The binder covers a surface on a DUF2750 domain-containing protein from Chromatiaceae, made up of an exposed strand, nearby loops and a helical patch.

Target sequence: MSYPLDDAERARVLALSADDQYQDFLDRAAADGQVWTLKGPGGFVAYSGDDGEPCFPFWPHPDYARALATEDWSDCRPEPLSLDLFVQRWLPGMRRDGRKVAVFPTPAGMGLVVEPGELLEDLATLRDGG

The starting design, an 88-residue minibinder: SSEIKRYIVIPKFLIDNKAEIAEKLLKAHEEGSPEAEKYLEMLAEDVEIYGFVPEERKEEIKKLLQNNPESWKKLIKIFKEMSKEVEN

In silico complex, binder last:
């Protein structure tokens, strides 16, 4: 179950800078205990990275991910990951695989692209301090 | 050119995990351990519910999940091959 997100709040957050969207992602993930990715038939949606390796997207709320599941991507849907699964399996696995994280993609672009280790540290700081 | 593209992929670490579970299944079966059924159920759930395999290989993988050790050896090979394929 996700935190409430009405149209006005969604529009406000989508108008933020990538850095502010990154902070919103961290805050919501820590408070909500989950993150969202985008899953299609037979796998997960990835974005092309700088070096050609998959860059996996994550959002704090399914409505942001669902807004990108249009046209050729309409058979994809938001997939929740518990924060524990994200921190314990996905980020370490992506680090081992040499993959980056696209935090909060929007129609404007891939959002802030970070190393999994950096995101692990930022999330750990909020969970300990919160 | 540096265009942003989207595509469907199974992360390599998730495929590697399936190979590990299939290896445990084979070992548990050889030892006569009741844990073999647990591992078989885990793989079946991953394939059917979570979709952690390419759609075009789903039926092939489902057939290999029969209660047959030779089929499980083929699964291990398939998952290891898939892991190499997604590195690119």
């Amino acid at each position: 179950m996700s935190y409430p997100l009405d149209d006005a709040e969604r529009a406000r957050v989508l108008a933020l800078s990538a850095d502010d969207q990154y902070q919103d992602f961290l805050d919501r993930a820590a408070a909500d205990g989950q993150v969202w990715t985008l899953k299609g038939p037979g796998g997960f949606v990835a974005y092309s990275g700088d070096d050609g390796e998959p860059c996996f997207p994550f959002w704090p709320h399914p409505d942001y991910a669902r807004a990108l599941a249009t046209e050729d991507w309409s058979d994809c849907r938001p997939e929740p990951l518990s924060l524990d699964l994200f921190v314990q399996r996905w980020l370490p696995g992506m680090r081992r695989d040499g993959r980056k994280v696209a935090v909060f993609p929007t129609p404007a672009g891939m959002g802030l692209v970070v190393e999994p280790g950096e995101l692990l540290e930022d999330l750990a700081t909020l969970r300990d301090g919160g | 050119s540096s265009e942003i593209k989207r595509y469907i992929v199974i992360p390599k670490f998730l495929i590697d995990n399936k190979a590990e579970i299939a290896e445990k299944l084979l070992k548990a079966h050889e030892e006569g351990s009741p844990e073999a059924e647990k591992y078989l159920e885990m793989l079946a759930e991953d394939v059917e519910i979570y979709g952690f395999v390419p759609e075009e290989r789903k039926e092939e993988i489902k057939k290999l999940l029969q209660n047959n050790p030779e089929s499980w050896k083929k699964l291990i090979k398939i998952f290891k091959e898939m892991s190499k394929e997604v590195e690119n």

The binder's first strand pairs with the target's backbone at Phe44, Ala46 and Ser48, and its first helix lies against target Trp90, Gly93, Met94 and Asp97. All structures here are predicted, and each verdict on binding is computed from them rather than measured. Every round makes a change to the working design, the best variant so far.

## Round 1: Position 13

Q: What happens with asparagine in place of Phe13, in the binder's first helix?

A: A large loss is predicted. The phenylalanine rests against target Trp90, Gly93, Met94 and Asp97, whereas the variant cannot be placed reliably on the target. A small polar amide is probably a poor substitute for a ring on this mostly nonpolar patch.

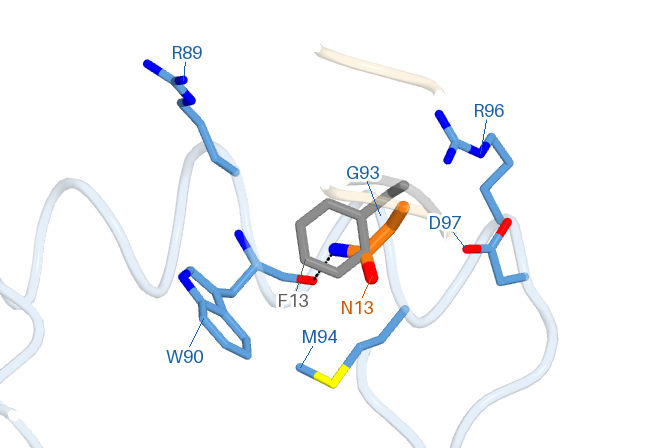
Asparagine in place of Phe13 near target Trp90, Gly93 and Met94, with the old side chain gray, the new one orange and target residues blue. Each close-up shows one of several predicted models, with close polar atoms joined by dashes; the description keeps to bonds found in a majority of the models.

## Round 2: Position 13

Q: How does glutamate fare in place of the binder's Phe13?

A: It is predicted to weaken binding greatly, and no trustworthy arrangement of the complex emerges. Besides removing the ring from target Trp90, the change would bring a negative charge near target Asp97, which may add repulsion.

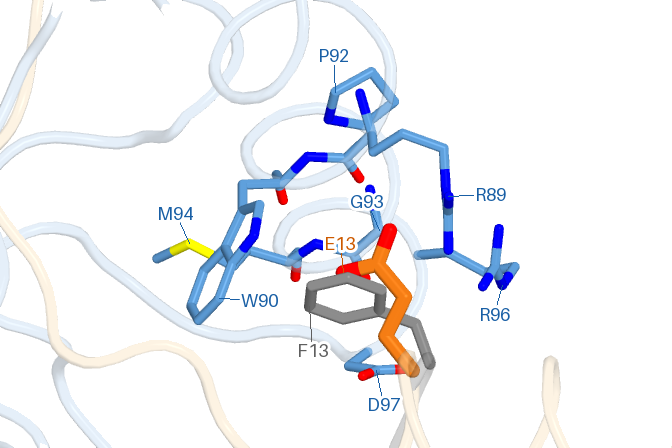
Glutamate in place of Phe13, laid onto the earlier design's pose, with target Trp90, Met94 and Asp97.

## Round 3: Position 13

Q: What about isoleucine, a nonpolar residue, in place of the binder's Phe13?

A: Again the predicted loss is large, and the binder's placement is uncertain. Hydrophobicity alone seems insufficient: a branched side chain may not cover target Trp90 and Gly93 as a flat ring does. Phe13 stays.

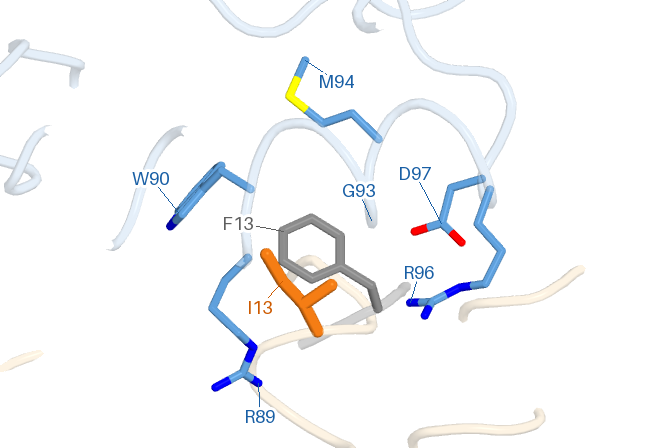
Isoleucine in place of Phe13, with target Trp90, Gly93 and Met94.

## Round 4: Position 12

Q: What does histidine do in place of Lys12, in the binder's first helix?

A: It brings a predicted loss. Lys12 hydrogen-bonds to target Asp97 through its backbone, which histidine could in principle also do. The variant has no dependable model, so the contacts leave the loss unexplained.

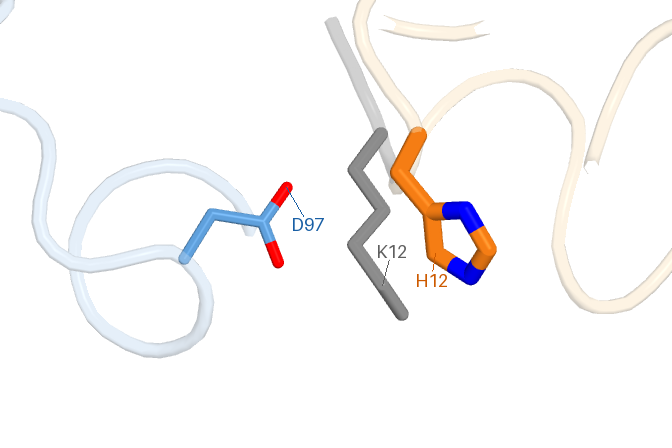
Histidine in place of Lys12, with target Asp97.

## Round 5: Position 9

Q: What follows from threonine in place of Val9, on the binder's first strand?

A: This is a predicted gain, and Thr9 enters the working design. Both residues pair with the backbone of target Phe44 and sit against target Phe56. Threonine keeps valine's branched, strand-friendly shape while adding a hydroxyl, but the unchanged contacts do not reveal why it does better.

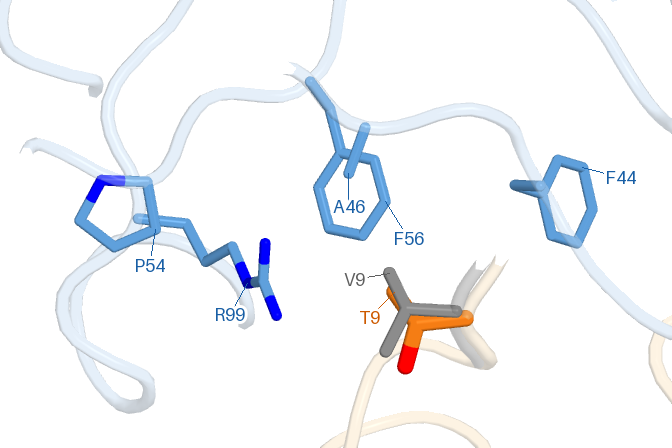
Threonine in place of Val9, with target Phe44, Ala46 and Phe56.

## Round 6: Position 12

Q: How does asparagine perform in place of the binder's Lys12?

A: Binding is predicted to weaken sharply. The model is too uncertain to show whether the backbone bond to target Asp97 survives. Both replacements tried here are shorter than lysine, less inclined to form helices and largely uncharged, and any of these traits could matter beside an aspartate.

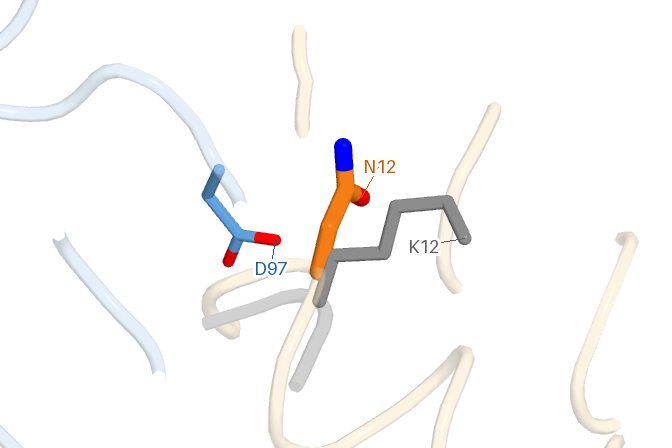
Asparagine in place of Lys12, with target Asp97.

## Round 7: Position 58

Q: What is the effect of leucine in place of Lys58, in the binder's third helix?

A: Predicted binding is essentially unchanged, so Lys58 stays. Neither residue keeps in contact with the target. Some contacts shift around binder Arg6, Tyr7 and Ile8, apparently with little net effect.

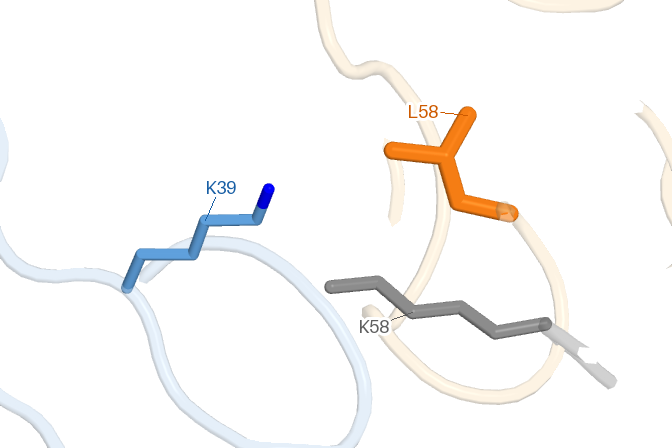
Leucine in place of Lys58, with target Lys39.

## Round 8: Position 4

Q: What happens with glycine in place of Ile4, in the loop before the binder's first strand?

A: The change is predicted to strengthen binding and is carried forward. Isoleucine lies against target Tyr47 and Met110, which glycine only grazes. However, binder Glu3 now reaches Met110, and binder Tyr7 settles against target Tyr47 and Ser48, while a few other contacts drop away. A more flexible loop may let these neighbours fit better.

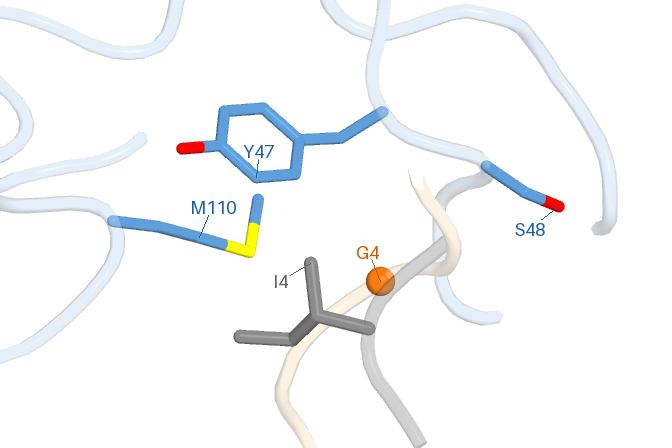
Glycine in place of Ile4, with target Tyr47, Ser48 and Met110.

## Round 9: Position 87

Q: What comes of lysine in place of Glu87, in the binder's fourth helix?

A: The result is a predicted loss. Glutamate just brushes target Arg99, while lysine has no lasting target contact. Reversing the charge may remove a weak attraction, though contacts also shift elsewhere and the cause is unclear.

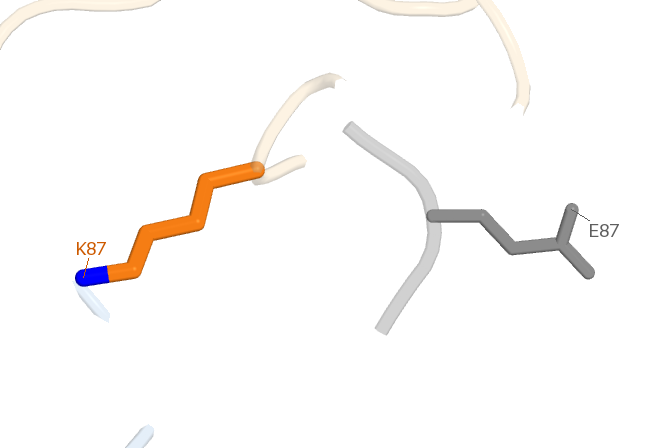
Lysine in place of Glu87, with the old binder laid onto the new pose and no target residue near enough to draw.

## Round 10: Position 13

Q: How does serine fare in place of the binder's Phe13?

A: It gives a large predicted loss. Serine hydrogen-bonds to target Gly93 and Asp97, but gives up the ring's contacts with target Arg89, Trp90 and Met94. The new polar bonds apparently cannot replace that buried surface, in keeping with every other replacement tried here.

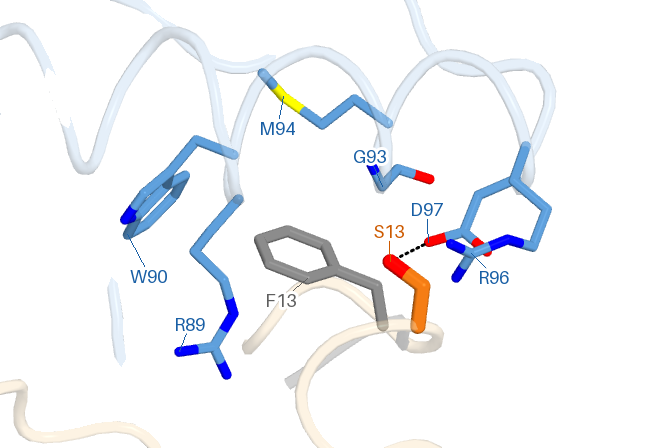
Serine in place of Phe13, with target Trp90, Gly93 and Asp97.

## Round 11: Position 44

Q: What does lysine do in place of Ala44, in the binder's second helix?

A: A gain is predicted, and Lys44 joins Gly4 and Thr9 in the working design. Neither alanine nor lysine touches the target consistently. Elsewhere, binder Arg6 adds a hydrogen bond to the backbone of target Thr70, and binder Glu55 meets target Pro41, so the benefit may be indirect.

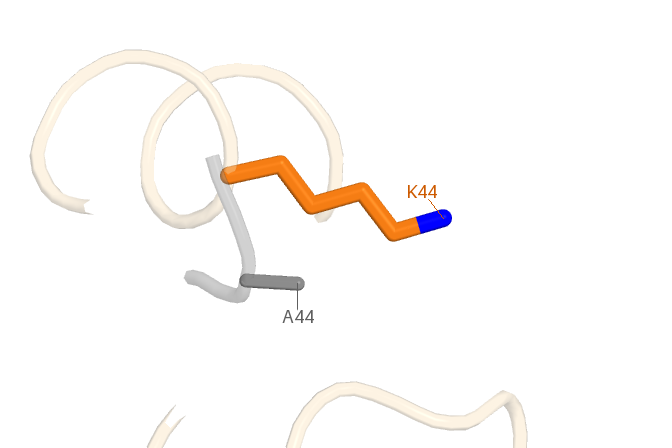
Lysine in place of Ala44, with no target residue close enough to show.

## Round 12: Position 10

Q: What about alanine in place of Ile10, in the loop after the binder's first strand?

A: This is predicted to weaken binding greatly. Isoleucine leans on target Gly43 and Phe44, whereas alanine makes no regular contact. Its methyl group is probably too short to reach that surface.

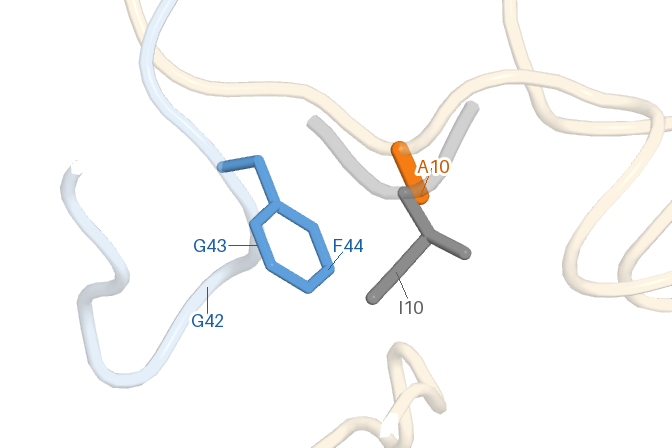
Alanine in place of Ile10, with target Gly42, Gly43 and Phe44.

## Round 13: Position 5

Q: How does leucine perform in place of Lys5, on the binder's first strand?

A: A loss is predicted. Leucine keeps the backbone pairing with target Ser48 but lacks a further hydrogen bond that the lysine's backbone makes to that residue. A new contact between binder Tyr50 and target Arg89 does not appear to compensate.

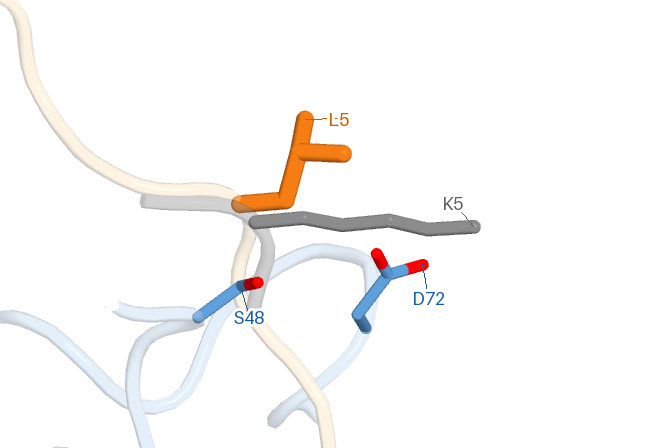
Leucine in place of Lys5, with target Ser48 and Asp72.

## Round 14: Position 2

Q: What follows from phenylalanine in place of Ser2, in the binder's opening loop?

A: The change is predicted to weaken binding. Serine skims target Asp50 and Met110, and phenylalanine only skims target Asp51. Such faint contacts explain little, though an acidic loop seems to offer a nonpolar ring no shelter.

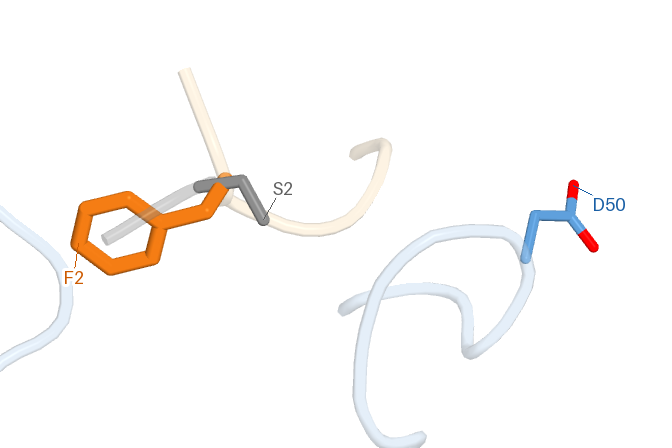
Phenylalanine in place of Ser2, with target Asp50.

## Round 15: Position 5

Q: What is the effect of tyrosine in place of the binder's Lys5?

A: It is a predicted loss. As with leucine, pairing with target Ser48 remains while the additional hydrogen bond goes, and here binder Glu3 also leaves target Met110. Both replacements remove a positive charge that may suit nearby target Asp72, although no salt bridge is modelled.

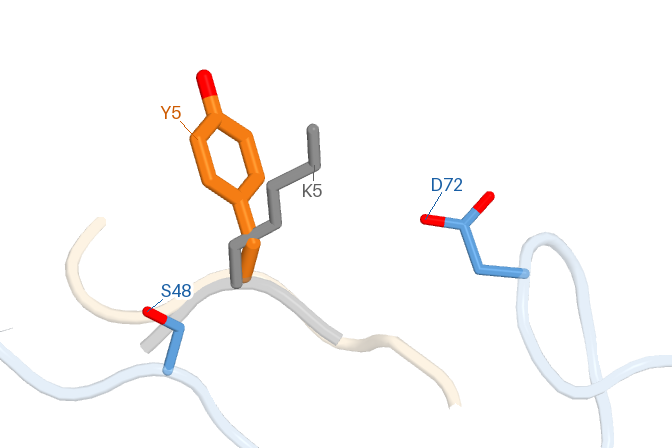
Tyrosine in place of Lys5, with target Ser48 and Asp72.

## Round 16: Position 52

Q: What happens with leucine in place of Phe52, in the loop after the binder's second helix?

A: The predicted loss is large. Phenylalanine spans target Phe44 and Trp90, while leucine reaches only Phe44. The larger, flat ring is probably needed to bridge these aromatic side chains.

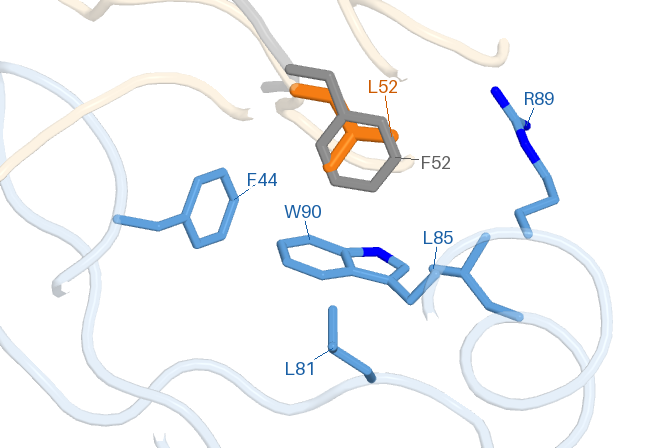
Leucine in place of Phe52, with target Phe44, Leu85 and Trp90.

## Round 17: Position 6

Q: How does valine fare in place of Arg6, on the binder's first strand?

A: Binding is predicted to be much weaker. Arginine lies along target Tyr47 and Trp73 and hydrogen-bonds to target Leu68 and Thr70. Valine keeps only the Tyr47 contact. It suits strands well, but lacks the length and hydrogen-bond donors that this site seems to reward.

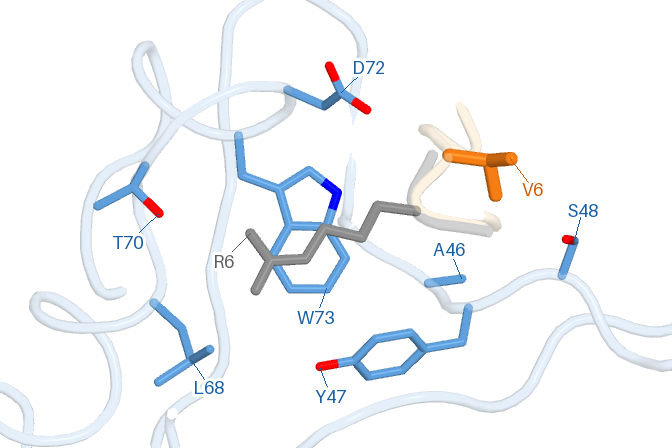
Valine in place of Arg6, with target Tyr47, Leu68, Thr70 and Trp73.

## Round 18: Position 7

Q: What comes of serine in place of Tyr7, on the same binder strand?

A: A large loss is predicted. The backbone hydrogen bonds to target Ala46 and Trp73 persist, but the packing against target Ala46, Tyr47, Ser48 and Pro54 disappears. This suggests that strand pairing needs support from side chains that cover the surface beside it.

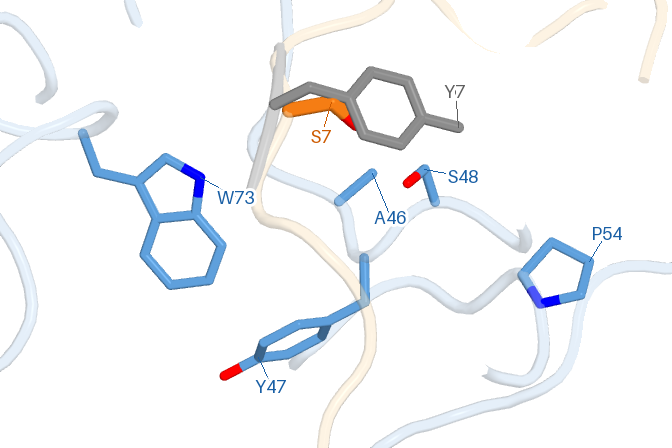
Serine in place of Tyr7, with target Ala46, Tyr47, Ser48 and Pro54.

## What the predictions favor

The best design overall is that of round 11, with glycine in place of Ile4, threonine in place of Val9 and lysine in place of Ala44. Together they give a large predicted gain over the start, and the interface is modelled with confidence.

Final sequence: SSEGKRYITIPKFLIDNKAEIAEKLLKAHEEGSPEAEKYLEMLKEDVEIYGFVPEERKEEIKKLLQNNPESWKKLIKIFKEMSKEVEN

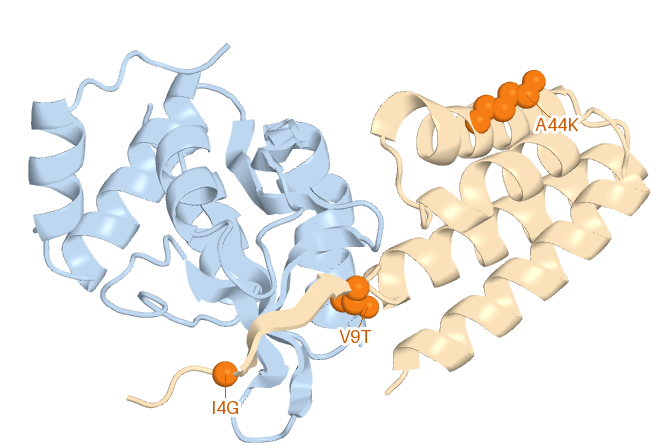
The whole final complex, with the target pale blue, the binder pale orange and the side chains that differ from the start as orange spheres.

The predictions favor a binder strand that pairs with target Phe44, Ala46 and Ser48 and carries side chains long enough to reach the surrounding surface. Binder Arg6 supplies hydrogen bonds to target Leu68 and Thr70, binder Tyr7 lays a ring toward target Pro54, and binder Ile10 adds nonpolar bulk over target Gly43 and Phe44. Around target Trp90 they favor aromatic rings, from binder Phe13 and Phe52.

On the binder they also favor lysine at positions 5, 12 and 44, glycine at 4, threonine at 9 and glutamate at 87, though the reasons are less certain. They argue against a bulky ring at position 2, against shortening the side chains at 6, 7 or 10, and against trading the rings at 13 and 52 for smaller residues, even nonpolar ones.